The target was FlgN, a flagellar protein from Sporomusaceae, and the binder was a nanobody (VHH) of 119 residues.

Target sequence: MWERLVDVLANMLKLYQALLTISKQKHDILVGAKAQELDALTKQEELLIVQIGKLEVIREKYLQELITVHKFSDENITISKLTEVADQDIGGQITDLLKQFDRITAELVQMNKLNTKLIEQALSFINYNINLLTQNTIGPTYAAKGQQTQGATTRAVLDQKV

Starting nanobody: QVQLVESGGGLVQAGGSLRLSCAASGSTDGILNMGWYRQAPGKQRELVATILAGIYITYADSVKGRFTISRDNAKNTVYLQMNSLKPEDTAVYYCRHFIFEDEDLESYWGQGTQVTVSS

Structure prediction before any mutation:
């Protein structure tokens, strides 16, 4: 059972590494304003997320089986706590994998923040240019609401996601 | 029932090339997650190359730049192109299929194909 958990974690790590690579490529595309290339990366990202989701379910199942076999009564046992009962070789492998997950997850969070910020800046620039083209003498439009109130324009920009 | 059949092994001179094939049948997941492994005499089986999620390719450091993994979805076949072969590449090569279904990670292995690289 422990070797099966190691195998799931190792494959999840590879998929997270792929996701980080995609996120970095997305950053380069956003900086270069190559919107048509973004669609292909988003589709690749979706495939990775589906496979990661399948492995997450499997990991949870294997973790619950190990909790049962080792007779832990705590329903909130962490992988780190559970690895204390593994032999040294397996425990070491899991510890190394968890360290790599921590590093990759931190990089993913930072890259996602950067990519989100770039998208928000691009949307703000587009809205500014639309306001310049339409002016206040044109009736209510998407761009004209940006000159009516701060709250309405800010809400529209904040609701935009990638 | 999932079956994997490797082919393309053989004897080759150092510096030569071989192309291994792994034909998959009976899989409901297609060839989305595939790998090549090898086992030299007296050594443990080691990873050579993988494709995960149909798009993420990894190689062992010892084969980077010399080996290329690829797939043909129409034929349900994965390939390992091996160039600039060395005597230390001599091993039985195995195809592996991963299935992430039904709350289990299932692995299927082929029978193996011998690759022998003479000096």
């Amino acid at each position: 059972m422990w070797e099966r958990l190691v195998d799931v974690l190792a494959n999840m790590l590879k998929l997270y590494q792929a996701l980080l690579t995609i996120s970095k490529q997305k950053h380069d595309i956003l900086v270069g304003a190559k919107a048509q290339e973004l669609d292909a990366l988003t589709k690749q990202e979706e495939l990775l997320i589906v496979q990661i989701g399948k492995l997450e379910v499997i990991r949870e199942k294997y973790l619950q089986e190990l909790i049962t076999v080792h007779k832990f009564s705590d329903e909130n046992i962490t992988i780190s706590k559970l690895t204390e009962v593994a032999d040294q070789d397996i425990g070491g492998q899991i510890t190394d994998l968890l360290k790599q997950f921590d590093r990759i997850t931190a990089e993913l969070v930072q890259m996602n923040k950067l990519n989100t910020k770039l998208i928000e800046q691009a949307l703000s620039f587009i809205n500014y240019n639309i306001n310049l083209l339409t002016q206040n003498t044109i009736g209510p439009t998407y761009a004209a609401k940006g000159q009516q109130t701060q709250g309405a324009t800010t809400r529209a920009v904040l609701d935009q996601k990638v | 029932q999932v079956q994997l059949v490797e082919s393309g092994g053989g004897l080759v001179q150092a510096g030569g090339s071989l192309r291994l094939s792994c034909a998959a049948s009976g899989s409901t997941d297609g060839i989305l997650n595939m790998g090549w492994y090898r086992q030299a005499p007296g050594k443990q089986r080691e990873l050579v190359a993988t494709i995960l999620a149909g798009i993420y390719i990894t190689y062992a450091d010892s084969v980077k730049g010399r080996f290329t993994i690829s797939r043909d979805n129409a034929k349900n076949t994965v390939y390992l192109q091996m160039n600039s072969l060395k005597p230390e590449d001599t091993a039985v090569y195995y195809c592996r299929h991963f299935i992430f279904e039904d709350e289990d990670l299932e692995s299927y292995w082929g029978q193996g194909t011998q690759v022998t690289v003479s000096s």

The site lay on FlgN's helices, where hydrophobic residues such as Val8, Leu15, Leu48, Leu55 and Ile58 were interspersed with polar Asn11 and Gln51. Its charges were mostly positive, from Arg4, Lys14, Lys54 and Lys61, with Asp7 the exception. Residues are numbered sequentially along each chain, not by an antibody scheme. All structures and binding outcomes here were computed, and none was measured.

## Round 1: E103K

The binder's Glu103, in CDR3, lay against target Val57 and Lys61, with a backbone hydrogen bond to the latter. E103K was predicted to be beneficial and became the incumbent. Lysine kept the same contacts, while binder Phe100 gained target Asn11 and Gln51, and binder Tyr56 lost target Lys14. The local contacts did not explain the gain.

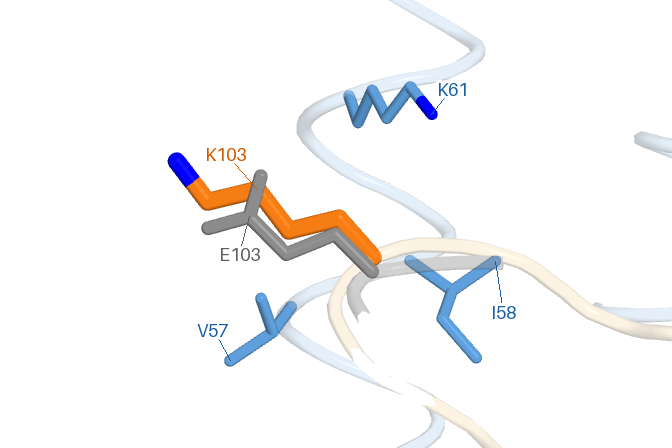
E103K beside target Val57, Ile58 and Lys61, with the old side chain gray, the new one orange and target residues blue. Each close-up shows one of several predicted models, with close polar atoms joined by dashes; only those that persist from model to model count as bonds in the text.

## Round 2: Y56V

Tyr56, in CDR2, rested on target Ala18 and Thr21. The computed effect of Y56V on binding was favorable, and the substitution was kept. Valine touched target Leu15 and Ala18. Binder Leu52 and Thr58 reached target Asn11 and Lys14 respectively, while Phe100 gave up its recent gains. A smaller side chain may have let the loop settle closer to the helix.

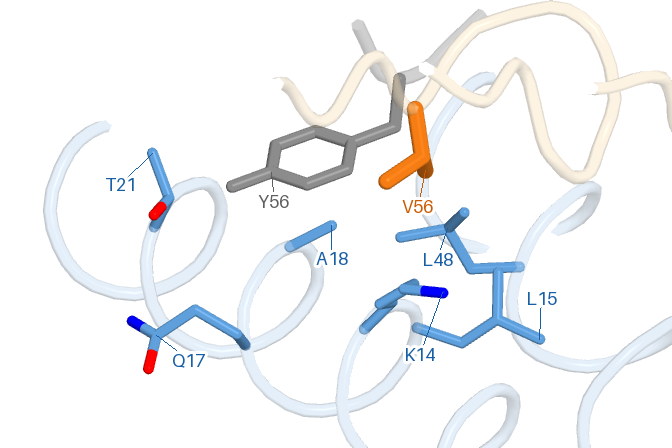
Y56V among target Leu15, Ala18, Thr21 and Leu48.

## Round 3: N33L

Asn33, in CDR1, was hydrogen-bonded to target Gln51. The short version of the prediction for N33L: likely better binding, so it joined the incumbent. Leucine leaned on target Lys14, and its neighbor Leu32 gained target Asn11, Gln51 and Leu55, although CDR2 lost contacts with Asn11, Leu15 and Gln51. Nonpolar packing by CDR1, including along the lysine's hydrocarbon stem, probably outweighed the hydrogen bond.

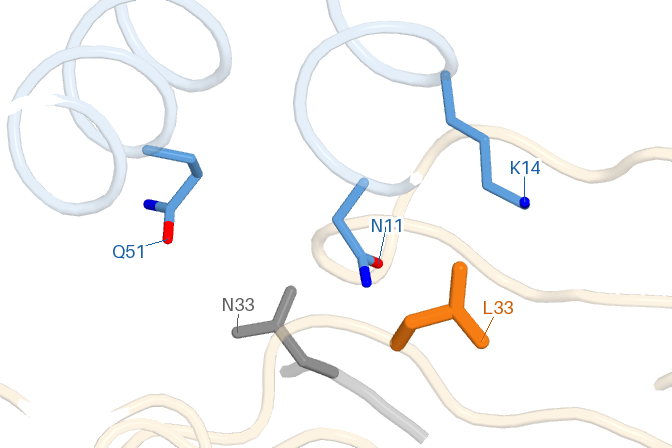
N33L with target Asn11, Lys14 and Gln51.

## Round 4: E106T

Glu106, in CDR3, formed a salt bridge with target Arg4. The E106T variant was expected to bind far more weakly than the incumbent and was dropped. Threonine found no lasting contact, and the nanobody shifted on the target. A short, neutral side chain could not replace the charge pair, which apparently helped fix the binder's position.

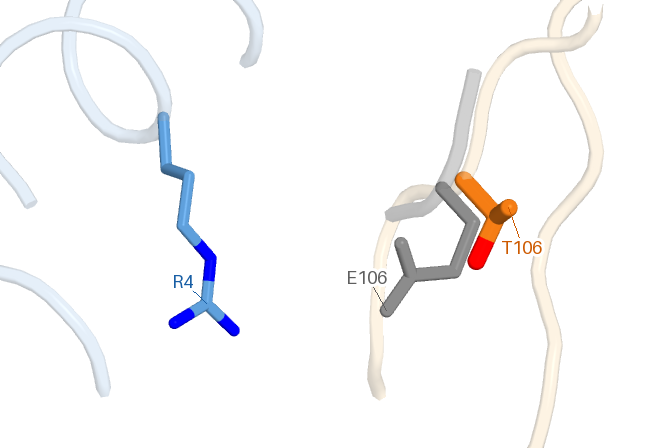
E106T and target Arg4.

## Round 5: L105I

Leu105, in CDR3, sat against target Val8, Leu55 and Ile58, with a backbone hydrogen bond to Tyr62. The computed verdict on L105I was strongly detrimental, and the incumbent stood. Isoleucine kept only Ile58, and the backbone bond moved to target Arg4. Binder Leu33 and Phe98 also lost target Lys14 and Asn11 respectively. Branching next to the backbone probably suited this hydrophobic patch poorly, despite the unchanged size.

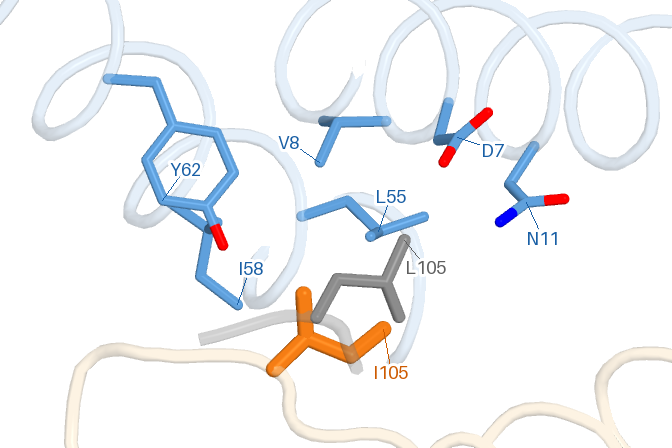
L105I among target Val8, Leu55, Ile58 and Tyr62.

## Round 6: G30N

Gly30, in CDR1, had no consistent contact with FlgN. The modelled effect of G30N on binding was essentially null, so glycine stayed. Asparagine only grazed target Lys54, suggesting that it lay too near the edge of the interface to contribute much.

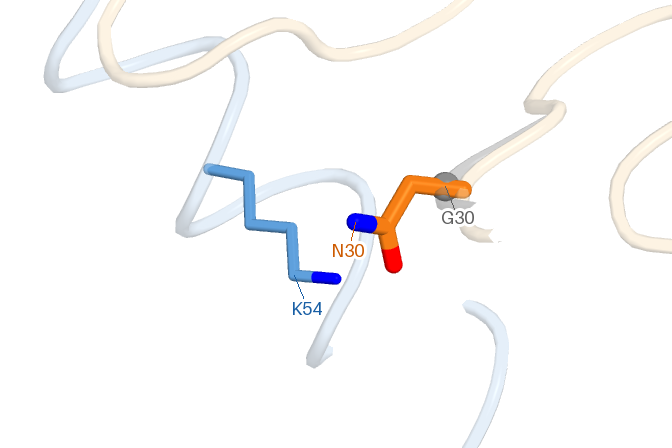
G30N and target Lys54.

## Round 7: L105Y

L105Y put an aromatic ring in place of the CDR3 leucine that met target Val8, Leu55, Ile58 and Tyr62. In short, the prediction was much worse binding, and leucine remained. Tyrosine still reached the hydrophobic patch, but the backbone bond switched from Tyr62 to target Arg4. Binder Arg96 lost its salt bridge to target Asp7, and binder Leu32 and Leu33 lost target Asn11 and Lys14 respectively. Making room for the ring seemingly disturbed the wider interface.

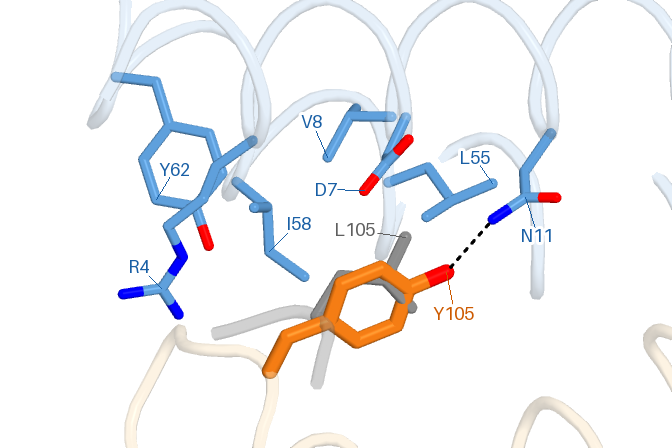
L105Y with target Arg4, Val8, Leu55, Ile58 and Tyr62.

## Round 8: L32N

Leu32, in CDR1, nestled against target Asn11, Gln51 and Leu55. Compared with the incumbent, L32N was expected to bind much more weakly, and it was set aside. Asparagine hydrogen-bonded to Asn11 but let go of Leu55 and Gln51, the latter now touched by binder Phe100. As at position 33, nonpolar packing appeared to be worth more than an amide's hydrogen bond.

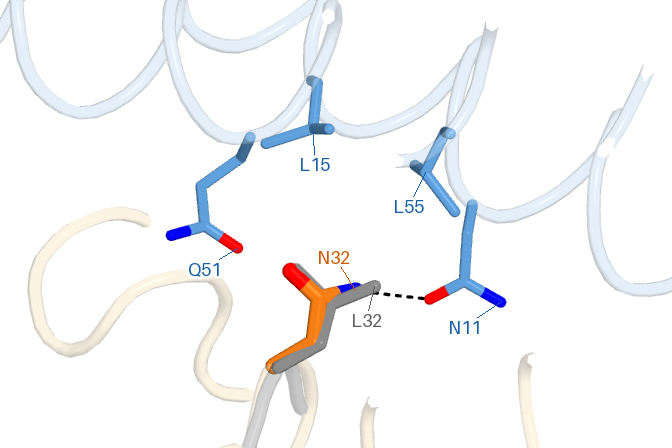
L32N among target Asn11, Leu15, Gln51 and Leu55.

## Round 9: R96P

Arg96, at the start of CDR3, made a salt bridge with target Asp7. R96P was predicted to be severely detrimental and was not kept. The variant could not be placed reliably on FlgN, so its contacts were unknown. Proline removed the positive charge and may also have distorted the base of the loop, and these effects could not be separated.

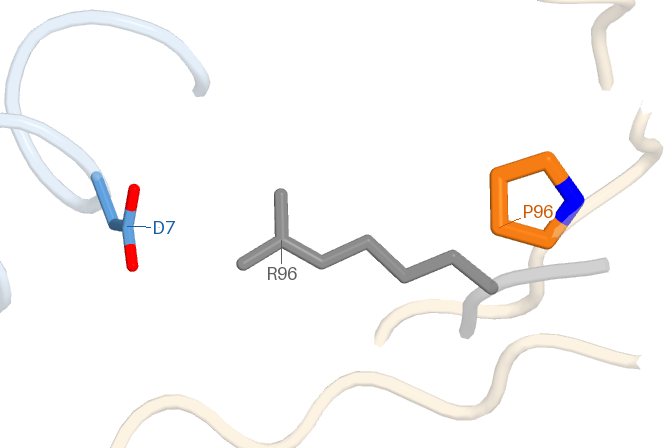
R96P and target Asp7.

## Round 10: D104N

Asp104, in CDR3, formed salt bridges with target Arg4 and Lys61 and a hydrogen bond with Tyr62. The predicted effect of D104N was negligible, leaving the incumbent in place. Asparagine lost the salt bridges but hydrogen-bonded to Lys61 and Tyr62. Charge seemed dispensable here, perhaps because binder Glu106 was still available to pair with Arg4.

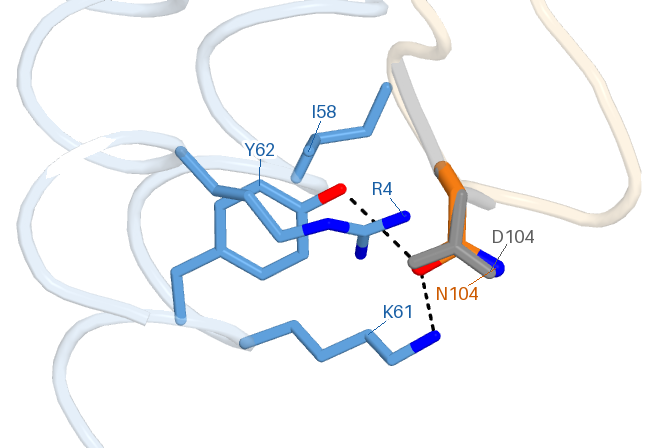
D104N with target Arg4, Ile58, Lys61 and Tyr62.

## Round 11: L33F

The incumbent's Leu33, in CDR1, lay along target Lys14. The forecast for L33F, briefly: likely no change in binding, so leucine was retained. Phenylalanine met the same lysine and nothing new. Either hydrophobic side chain apparently sufficed, with no return on the extra bulk.

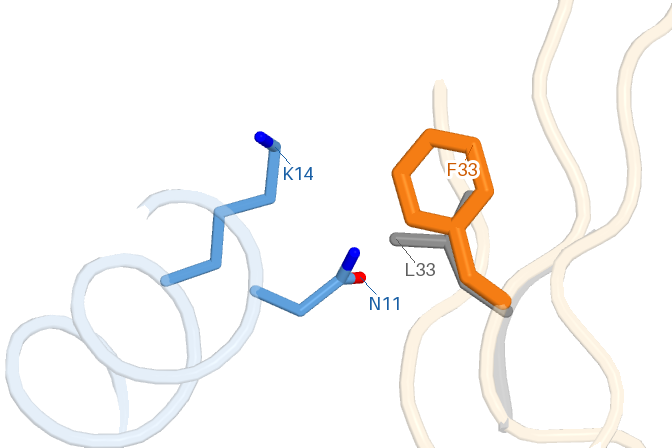
L33F beside target Asn11 and Lys14.

## Round 12: I55W

Ile55, in CDR2, touched target Gln44, Leu47 and Leu48. The I55W variant was expected to bind about as tightly as the incumbent and was not adopted. Tryptophan kept Gln44 and Leu48 and exchanged Leu47 for target Ile22. There seemed to be room for a large ring, but trading one hydrophobic partner for another brought no clear benefit.

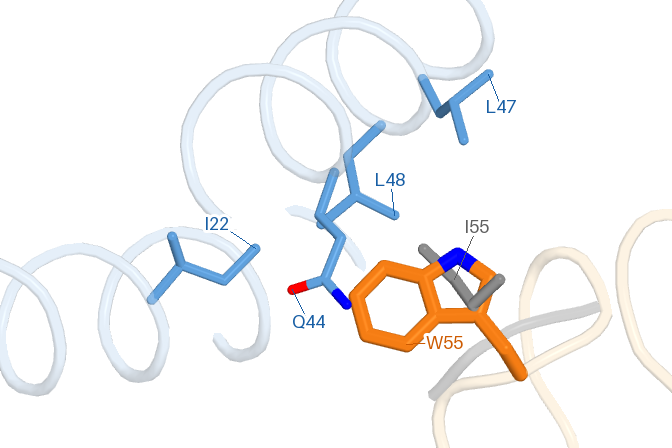
I55W among target Ile22, Gln44, Leu47 and Leu48.

## Round 13: F100D

Phe100, in CDR3, covered target Lys54, Leu55 and Ile58. Modelling judged F100D detrimental, and phenylalanine stayed. Aspartate only brushed Lys54 and Ile58, although binder Lys103 regained target Val57. No salt bridge formed with the nearby lysine, and the loss of nonpolar coverage was the likely cost.

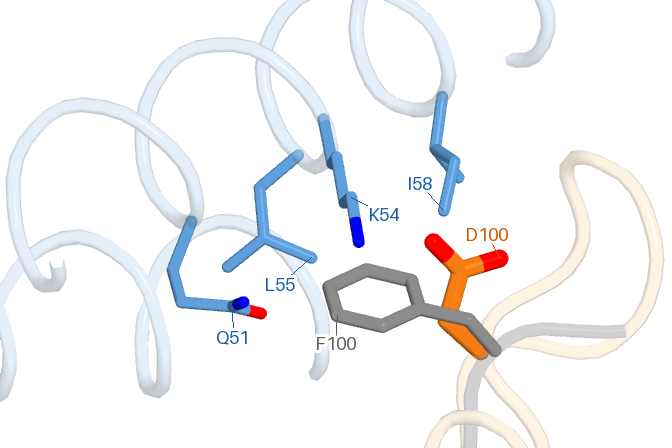
F100D with target Gln51, Lys54, Leu55 and Ile58.

## Round 14: L105M

L105M gave CDR3 a flexible, unbranched side chain where leucine had rested on target Val8, Leu55 and Ile58. Its computed effect on binding was unfavorable, and it was discarded. Methionine kept Val8 and the backbone bond to target Tyr62, but left Leu55 and Ile58 for Asp7 and Asn11. Preserving that bond may explain why it cost less than isoleucine or tyrosine, though leucine's shape still seemed the best fit.

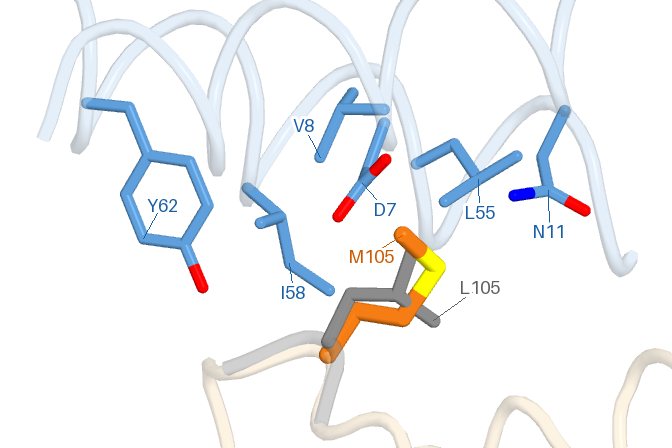
L105M among target Asp7, Val8, Asn11, Leu55, Ile58 and Tyr62.

## Round 15: V56T

Val56, in CDR2, by now contacted target Ala18 and Leu48. The prediction for V56T came down to little or no change, and valine was kept. Threonine held Ala18 but not Leu48. Its shape resembles valine's, so compactness may have mattered more here than strict hydrophobicity.

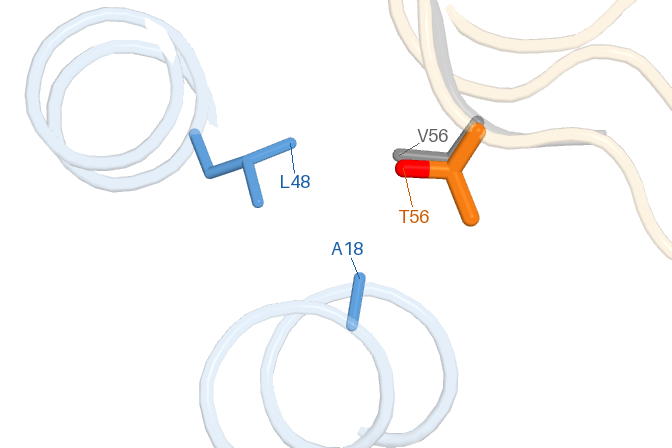
V56T beside target Ala18 and Leu48.

## The resulting design

The best design was E103K+Y56V+N33L, the incumbent since round 3. It was predicted to bind far better than the starting nanobody, and its interface was modelled with confidence.

Final nanobody: QVQLVESGGGLVQAGGSLRLSCAASGSTDGILLMGWYRQAPGKQRELVATILAGIVITYADSVKGRFTISRDNAKNTVYLQMNSLKPEDTAVYYCRHFIFEDKDLESYWGQGTQVTVSS

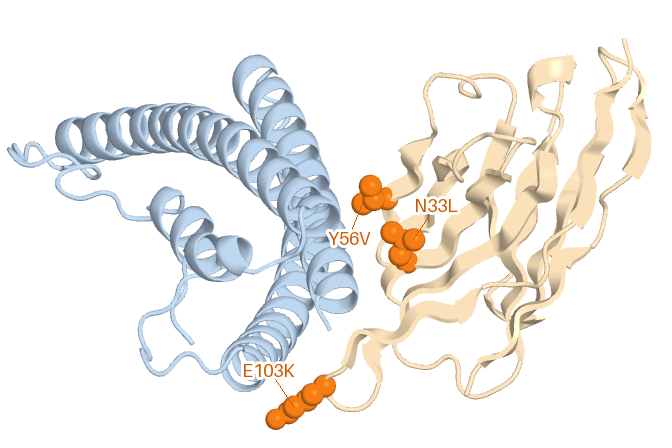
The final complex, with FlgN pale blue, the nanobody pale orange and the side chains changed by E103K+Y56V+N33L as orange spheres.

## What FlgN wants from a binder

The predictions favored well-fitted hydrophobic side chains over target Val8, Leu55 and Ile58, supplied by binder Leu105 and Phe100. They also favored an acidic residue at binder position 106 facing target Arg4, and arginine at 96 facing target Asp7, although only proline was tried against the latter. CDR1 did best with leucine at 32 and with leucine or phenylalanine at 33, against target Lys14. Binder position 56 preferred compact valine or threonine over target Ala18, and lysine outdid glutamate at 103 for unclear reasons. Asparagine at 30 or 104 and tryptophan at 55 were tolerated without gain.

On the binder, the predictions argued against reshaping Leu105, even to its isomer, and against putting small polar residues at 32 or 100, removing the charge at 106 or placing proline at 96.